Client: What is the starting design, and how does it sit on its target?

Consultant: It is a 75-residue minibinder against a DUF5626 domain-containing protein from Aerococcus urinaeequi.

Target: MLNKIKFTLFAVGLLLTFCTPKNVQAETTSFSLSDLDSKGQITQEFIEDDTYHTISIQKDINPKNMQLHSFSGKLNNTYTVQHNKIGYYTAKYKIDITNSKITRAHSAQVVPKIGSISTKRLSRVSSSQANLFFSQKVALSQINRNIRSSIESGNILINVN

Starting binder: QSLEEILDNVSPEQLVDVLIDYYIEKTEGLDSDDPRIYRIYQEVISALESYLEKNPSLSDEEKRELLDIVRDKLQ

Folding the sequences together gives this model.
């Protein structure tokens, strides 16, 4: 049986309500860039295989965006992507976006709740995609995980497995 | 084709976009800790500095601003 809980939270730093959708093991969550730019942070929640997940994207404040420059239309935006798989890990990384292209993926951090992290690799796969790969060892098992960011038509799509 | 050759026909208005696209292309697929990323960054900054030295129509303030923008976007 597939159980899915998806919570869409539109709050200024607060978690407000739950919606309870059924879910599958792999999940893609879409975030509007224009909504992120106006709200600063969006968090979505879901359940997959009886495990609670949250995905948060936060637009980082860049003080240089507040300065007047002759070439100011070329400033970049930095977003922090965070995935919590409750009971398993918290993982995050940053992506820098200019002209709808990812220029950098950086600042990866993975904190396990159980077991250990044996491999961690963050890369900018293309101008439209970044991926954080890591392996989590729990007892004798090794679980390979990916948190992928993709830019598509004004949205950031986050795929987790 | 060297980055300096690419820049020979690039206007100051196009400069940042051309440099960013070059960086994106050359760093595609690299792990974030790959030392080639820093080398490519340095190549971009060196080419930008050379371009700015050859362009007397830009003020010192405009040259500094262009350097700051590219540094901010890539580092």
């Amino acid at each position: 049986m597939l159980n899915k809980i998806k919570f869409t939270l539109f709050a200024v730093g607060l978690l407000l309500t739950f919606c309870t959708p059924k879910n599958v093991q792999a999940e893609t969550t879409s975030f509007s860039l224009s909504d992120l730019d106006s709200k600063g942070q969006i968090t979505q929640e879901f359940i997959e295989d009886d495990t609670y997940h949250t995905i948060s994207i936060q637009k980082d404040i860049n003080p240089k965006n507040m300065q007047l420059h002759s070439f100011s239309g070329k400033l970049n935006n930095t977003y922090t992507v965070q995935h919590n798989k409750i009971g398993y890990y918290t993982a995050k990384y940053k992506i820098d976006i200019t002209n709808s292209k990812i220029t950098r993926a950086h600042s990866a951090q993975v904190v396990p709740k159980i077991g250990s992290i044996s491999t961690k690799r963050l890369s900018r796969v293309s101008s439209s995609q970044a991926n954080l790969f890591f392996s989590q060892k729990v007892a004798l098992s090794q679980i390979n995980r990916n948190i992928r960011s993709s830019i598509e038509s004004g949205n950031i799509l986050i795929n987790v497995n | 084709q060297s980055l300096e050759e690419i820049l020979d026909n690039v206007s100051p208005e196009q400069l940042v976009d051309v440099l960013i696209d070059y960086y994106i292309e050359k760093t595609e697929g690299l792990d974030s800790d790959d030392p080639r990323i820093y080398r490519i960054y340095q190549e971009v900054i060196s080419a930008l500095e050379s371009y700015l030295e050859k362009n007397p129509s830009l003020s010192d303030e405009e040259k500094r601003e262009l350097l700051d923008i590219v540094r901010d976007k890539l580092q």

All structures and outcomes here are model predictions, and experiments might show otherwise. The binder's second helix forms salt bridges with target Lys74 and Lys101, the following loop runs along the target strand from Arg121 to Ser126, and the fourth helix rests against target Phe71.

Client: Is Glu28Lys+Leu30Phe predicted to give the target a stronger partner than the starting design?

Consultant: No, an equivalent one. In the binder's loop, Lys28 gives up glutamate's contact with target Ser126, while Phe30 gains a backbone hydrogen bond to target Arg124. Binder Asp17 also loses its salt bridge. Gains and losses may cancel, and the start remains the working design.

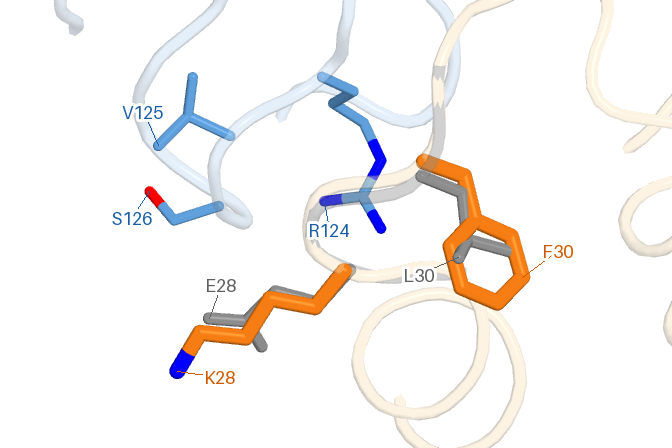
Glu28Lys+Leu30Phe near target Arg124, Val125 and Ser126, with old side chains gray, new ones orange and target residues blue. Throughout, dashed lines are the polar contacts of just the one model drawn; the text counts only contacts that most of the models share.

Client: Is predicted binding impaired by Lys73Leu?

Consultant: Not at all; it's greatly enhanced. This fourth-helix position loses its contacts with target Lys74 but still lies against target Asn76 and Thr98, and binder Asp72 gains a backbone hydrogen bond to that asparagine. Leucine probably suits the snug site better than a positive charge beside another lysine. This becomes the working design.

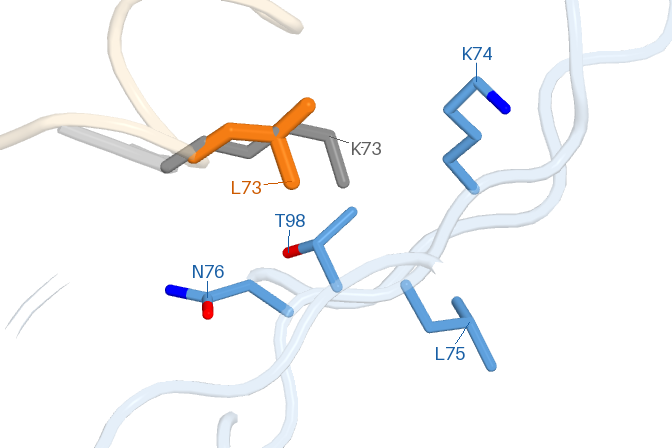
Lys73Leu with target Lys74, Leu75, Asn76 and Thr98.

Client: Does Gly29Asn+Asp31Asn undermine what the working design does well?

Consultant: Yes, it is predicted to. Both loop positions keep their contacts, 29 with the backbone of target Arg124 and 31 with target Arg121, so these don't explain the decline. Losing glycine's flexibility or a negative charge near arginine could matter.

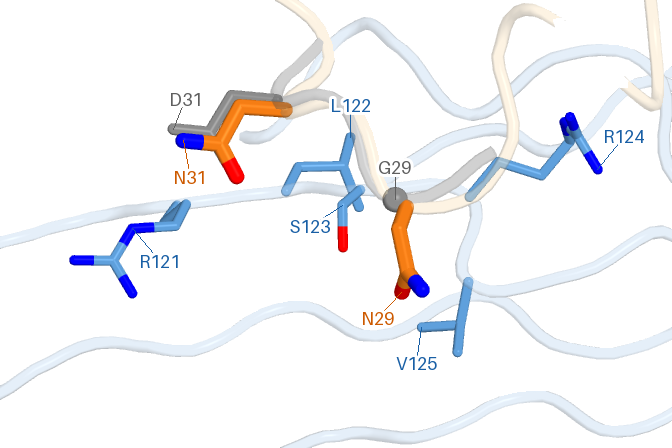
Gly29Asn+Asp31Asn beside the target stretch from Arg121 to Val125.

Client: Is binding preserved in the Ile37Tyr+Leu66Ala variant?

Consultant: No, predicted binding is reduced. Tyr37, on the binder's third helix, newly reaches target Arg104, but Ala66, on the fourth, loses leucine's contact with target Phe71. Uncovering that ring may cost more than the tyrosine adds, though either mutation could be responsible.

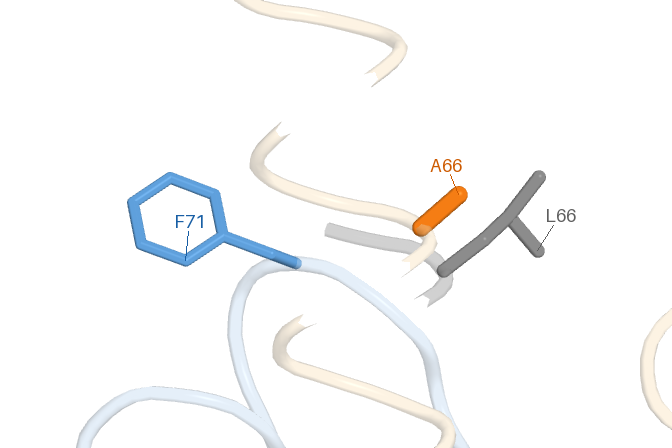
Leu66Ala with target Phe71.

Client: Is Glu62Ile likely to be harmful to binding?

Consultant: No, it is predicted to be neutral. Both side chains lean against target Phe71 from the fourth helix, so the charge seems dispensable here. The working design keeps its glutamate.

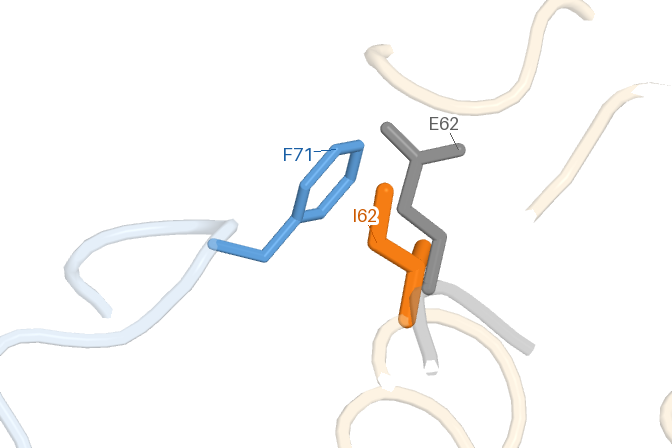
Glu62Ile with target Phe71.

Client: If Ile20Thr+Leu73Ser were adopted, would it be worth keeping?

Consultant: No, predicted binding declines sharply. Binder Ile20 grazes target Thr98 and Thr103, whereas threonine makes no lasting contact. Binder Ser73 keeps target Asn76 and gains a backbone hydrogen bond to Thr103, but loses Thr98. Smaller, polar side chains probably leave this patch poorly filled.

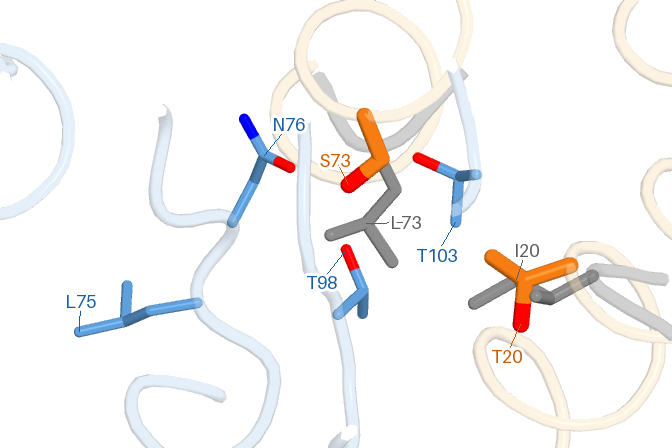
Ile20Thr+Leu73Ser with target Leu75, Asn76, Thr98 and Thr103.

Client: Could you check whether Ile24Ala+Thr27Asp gives the target a stronger partner?

Consultant: No, a far weaker one is predicted, with no reliable placement on the target. In the working design's second helix, Ile24 nestles among target Lys101, Thr103, Arg124 and Ser127, and Thr27 hydrogen-bonds to that arginine. Alanine plausibly removes an anchor, but the aspartate may contribute too.

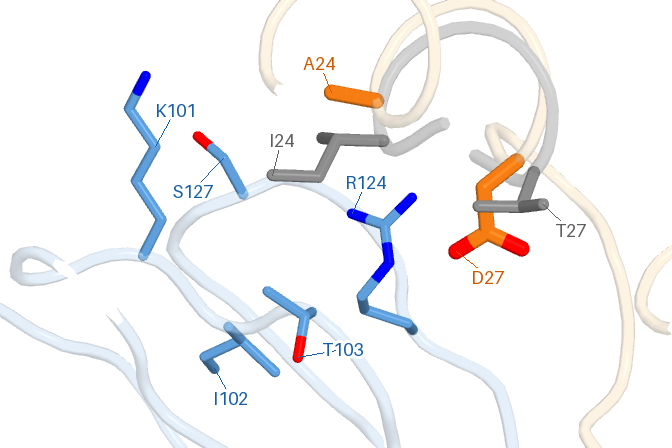
Ile24Ala+Thr27Asp laid onto the earlier pose, with target Lys101, Thr103, Arg124 and Ser127.

Client: Is binding impaired by Asp17Gly?

Consultant: Yes, the prediction is that it suffers. Binder Asp17 forms a salt bridge with target Lys74, which glycine merely brushes. The lost charge pair is a likely cause, and glycine also tends to destabilize helices.

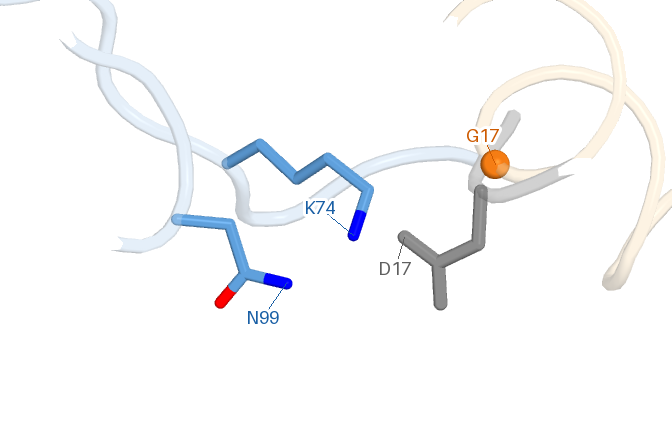
Asp17Gly with target Lys74 and Asn99.

Client: Does Ser32Phe undermine the working design's hold on the target?

Consultant: Yes, severely, as modelled, and the variant finds no dependable binding position. Binder Ser32 tucks against target Leu122, hydrogen-bonding to its backbone through both main chain and side chain. Phenylalanine lacks the hydroxyl and is probably too bulky for such a close approach.

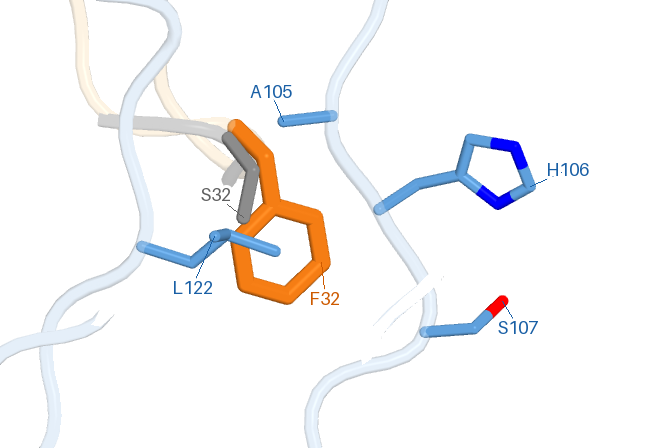
Ser32Phe with target Ala105, His106, Ser107 and Leu122.

Client: Is binding preserved with Glu28Tyr+Glu62Met?

Consultant: No, predicted binding drops steeply, and the binder's placement becomes uncertain. The glutamates being replaced touch target Ser126 and Phe71, respectively. Since binder position 62 tolerates isoleucine, the ring at 28 is the likelier problem, although it isn't tested alone.

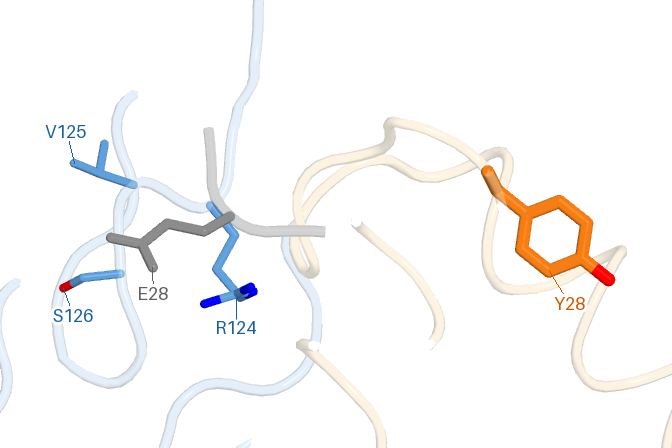
Glu28Tyr laid onto the earlier pose, with target Arg124, Val125 and Ser126.

Client: Is Ile24Ala+Glu62Lys likely to be harmful?

Consultant: Yes, very harmful by prediction, with no trustworthy arrangement of the complex. The binder gives up isoleucine's broad contact around target Lys101 and reverses a charge beside target Phe71. Both Ala24 variants fare badly, which points toward the isoleucine, though each carries a second mutation.

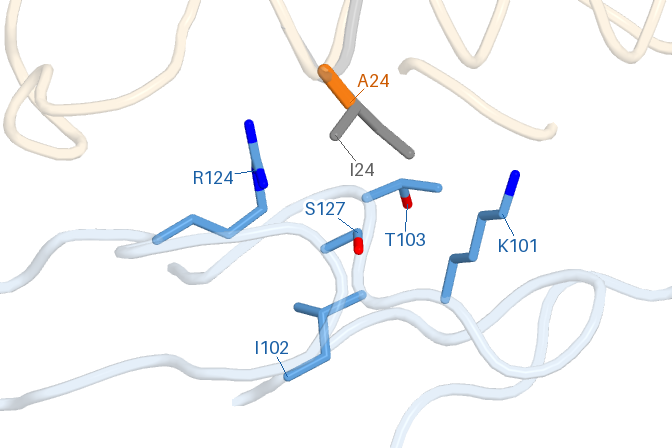
Ile24Ala laid onto the earlier pose, with target Lys101, Thr103, Arg124 and Ser127.

Client: Would Tyr23Trp+Glu28Asp be worth keeping?

Consultant: Yes, predicted binding improves. In the second helix, tyrosine only skims the target, whereas Trp23 hydrogen-bonds to the backbone of target Thr103. Binder Asp28 keeps the contact with target Ser126 and adds a salt bridge to Arg124, perhaps because its shorter side chain positions the charge better. Binder Gly29 gains a backbone bond to target Val125, while Ile24 sheds some contacts. The mutations share the credit, and both enter the working design.

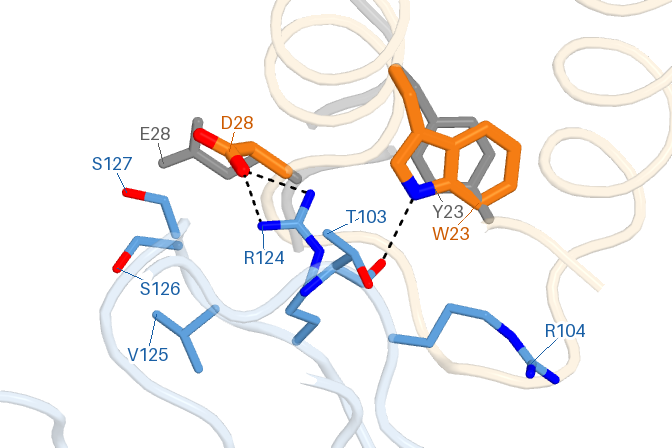
Tyr23Trp+Glu28Asp with target Thr103, Arg104 and Arg124 through Ser127.

Client: Does Gly29Val+Leu74Met give the target a stronger partner than that?

Consultant: No, a much weaker one is expected. Binder Val29 keeps the backbone bond to target Arg124 but loses the one to Val125. Binder position 74 hardly reaches target Arg104 with either side chain, and neighboring Leu73 slips off target Asn76. Branched valine may distort a loop shape that glycine allows.

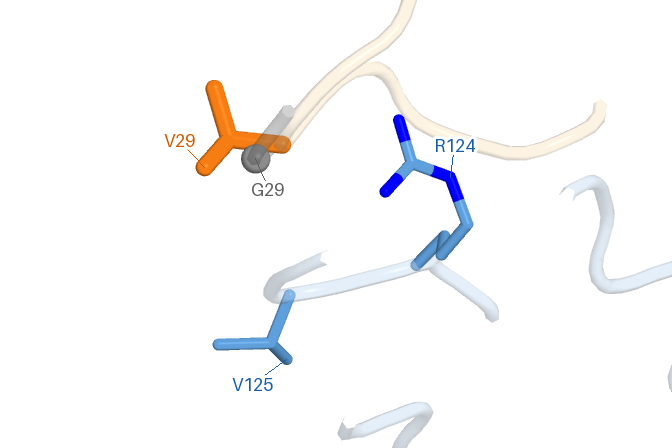
Gly29Val with target Arg124 and Val125.

Client: Is binding impaired by Thr27Gln+Asp72Ile?

Consultant: Yes, heavily, in the prediction. Binder Gln27 trades threonine's hydrogen bond to target Arg124 for one to the Thr103 backbone. Binder Ile72 still touches target Lys64 but cannot complement its charge. Despite new contacts elsewhere, binder Glu62 and Leu66 leave target Phe71 and Leu73 leaves Asn76, suggesting that the fourth helix shifts unfavorably.

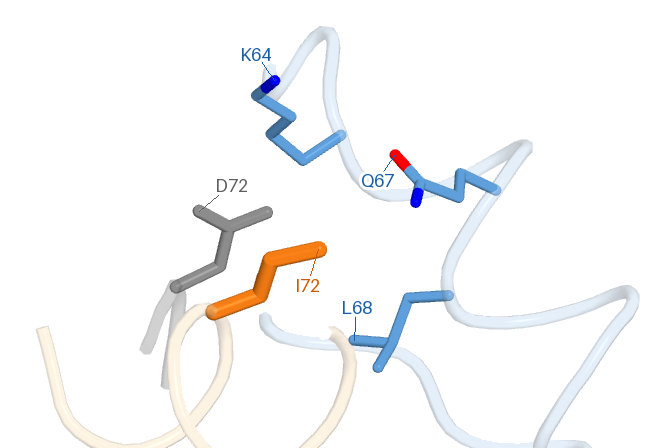
Asp72Ile with target Lys64, Gln67 and Leu68.

Client: Does Asp21Tyr+Asp28Tyr undermine the working design?

Consultant: Yes, it is predicted to weaken binding greatly, leaving no convincing fit. These aspartates form salt bridges with target Lys101 and Arg124, respectively. Bulky, neutral rings can replace neither bridge, which probably matters on so positive a surface.

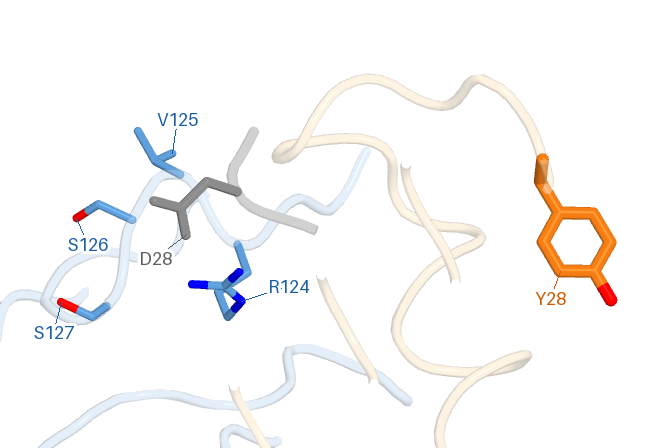
Asp28Tyr laid onto the earlier pose, with target Arg124 through Ser127.

Client: Is binding preserved in the Glu65Ile+Leu66Phe variant?

Consultant: Preserved and improved, according to the prediction. Both fourth-helix positions stay against target Phe71, Ile65 also reaches target Gln67, and binder Leu73 gains contact with target Leu68. A more hydrophobic face plausibly covers this target helix better. The pair joins the working design.

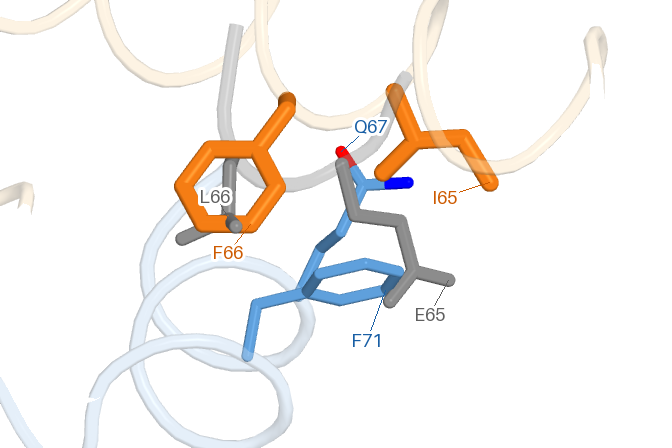
Glu65Ile+Leu66Phe with target Gln67 and Phe71.

Client: Is Arg39Glu+Phe66Leu likely to be harmful?

Consultant: No, likely neutral, as computed. Binder position 39, on the third helix, has no lasting target contact either way, and Leu66 meets target Phe71 as phenylalanine does. That hints that Ile65 drives the previous gain, though the extra mutation leaves some doubt. The working design is unchanged.

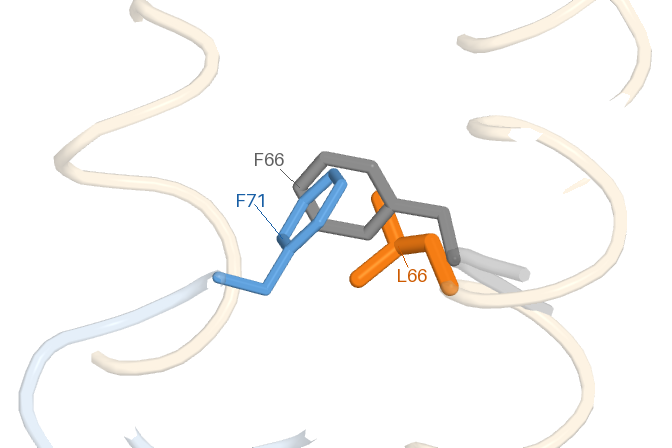
Phe66Leu with target Phe71.

Client: Which design comes out best overall?

Consultant: The one carrying Tyr23Trp+Glu28Asp+Glu65Ile+Leu66Phe+Lys73Leu. It is predicted to bind far better than the start, with a confidently modelled interface.

Final binder: QSLEEILDNVSPEQLVDVLIDYWIEKTDGLDSDDPRIYRIYQEVISALESYLEKNPSLSDEEKRIFLDIVRDLLQ

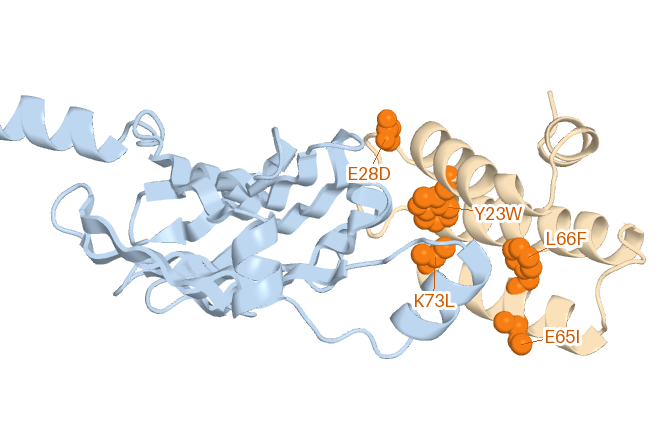
The final complex, with the target pale blue, the binder pale orange and side chains that differ from the start as orange spheres.

Client: So what does this target want from a binder?

Consultant: The predictions favor acidic side chains facing its positive ones: binder Asp17, Asp21, Asp28 and Asp72 pair with target Lys74, Lys101, Arg124 and Lys64, respectively. Of these, only Asp17 is tested alone.

They also favor hydrophobic contact from binder Ile24 near target Lys101, Leu73 beside target Leu68 and Asn76, and Ile65, Ile69 and either phenylalanine or leucine at 66 around target Phe71. Binder Trp23 and Thr27 add hydrogen bonds to target Thr103 and Arg124, while small Gly29 and Ser32 appear to let the loop bond closely to the target strand.

They disfavor lysine at binder position 73, glycine at 17 and phenylalanine at 32. On the less direct evidence of paired mutations, they also argue against tyrosine at 28, enlarging Gly29, and shrinking the hydrophobic side chains at 20, 24, 66 or 73.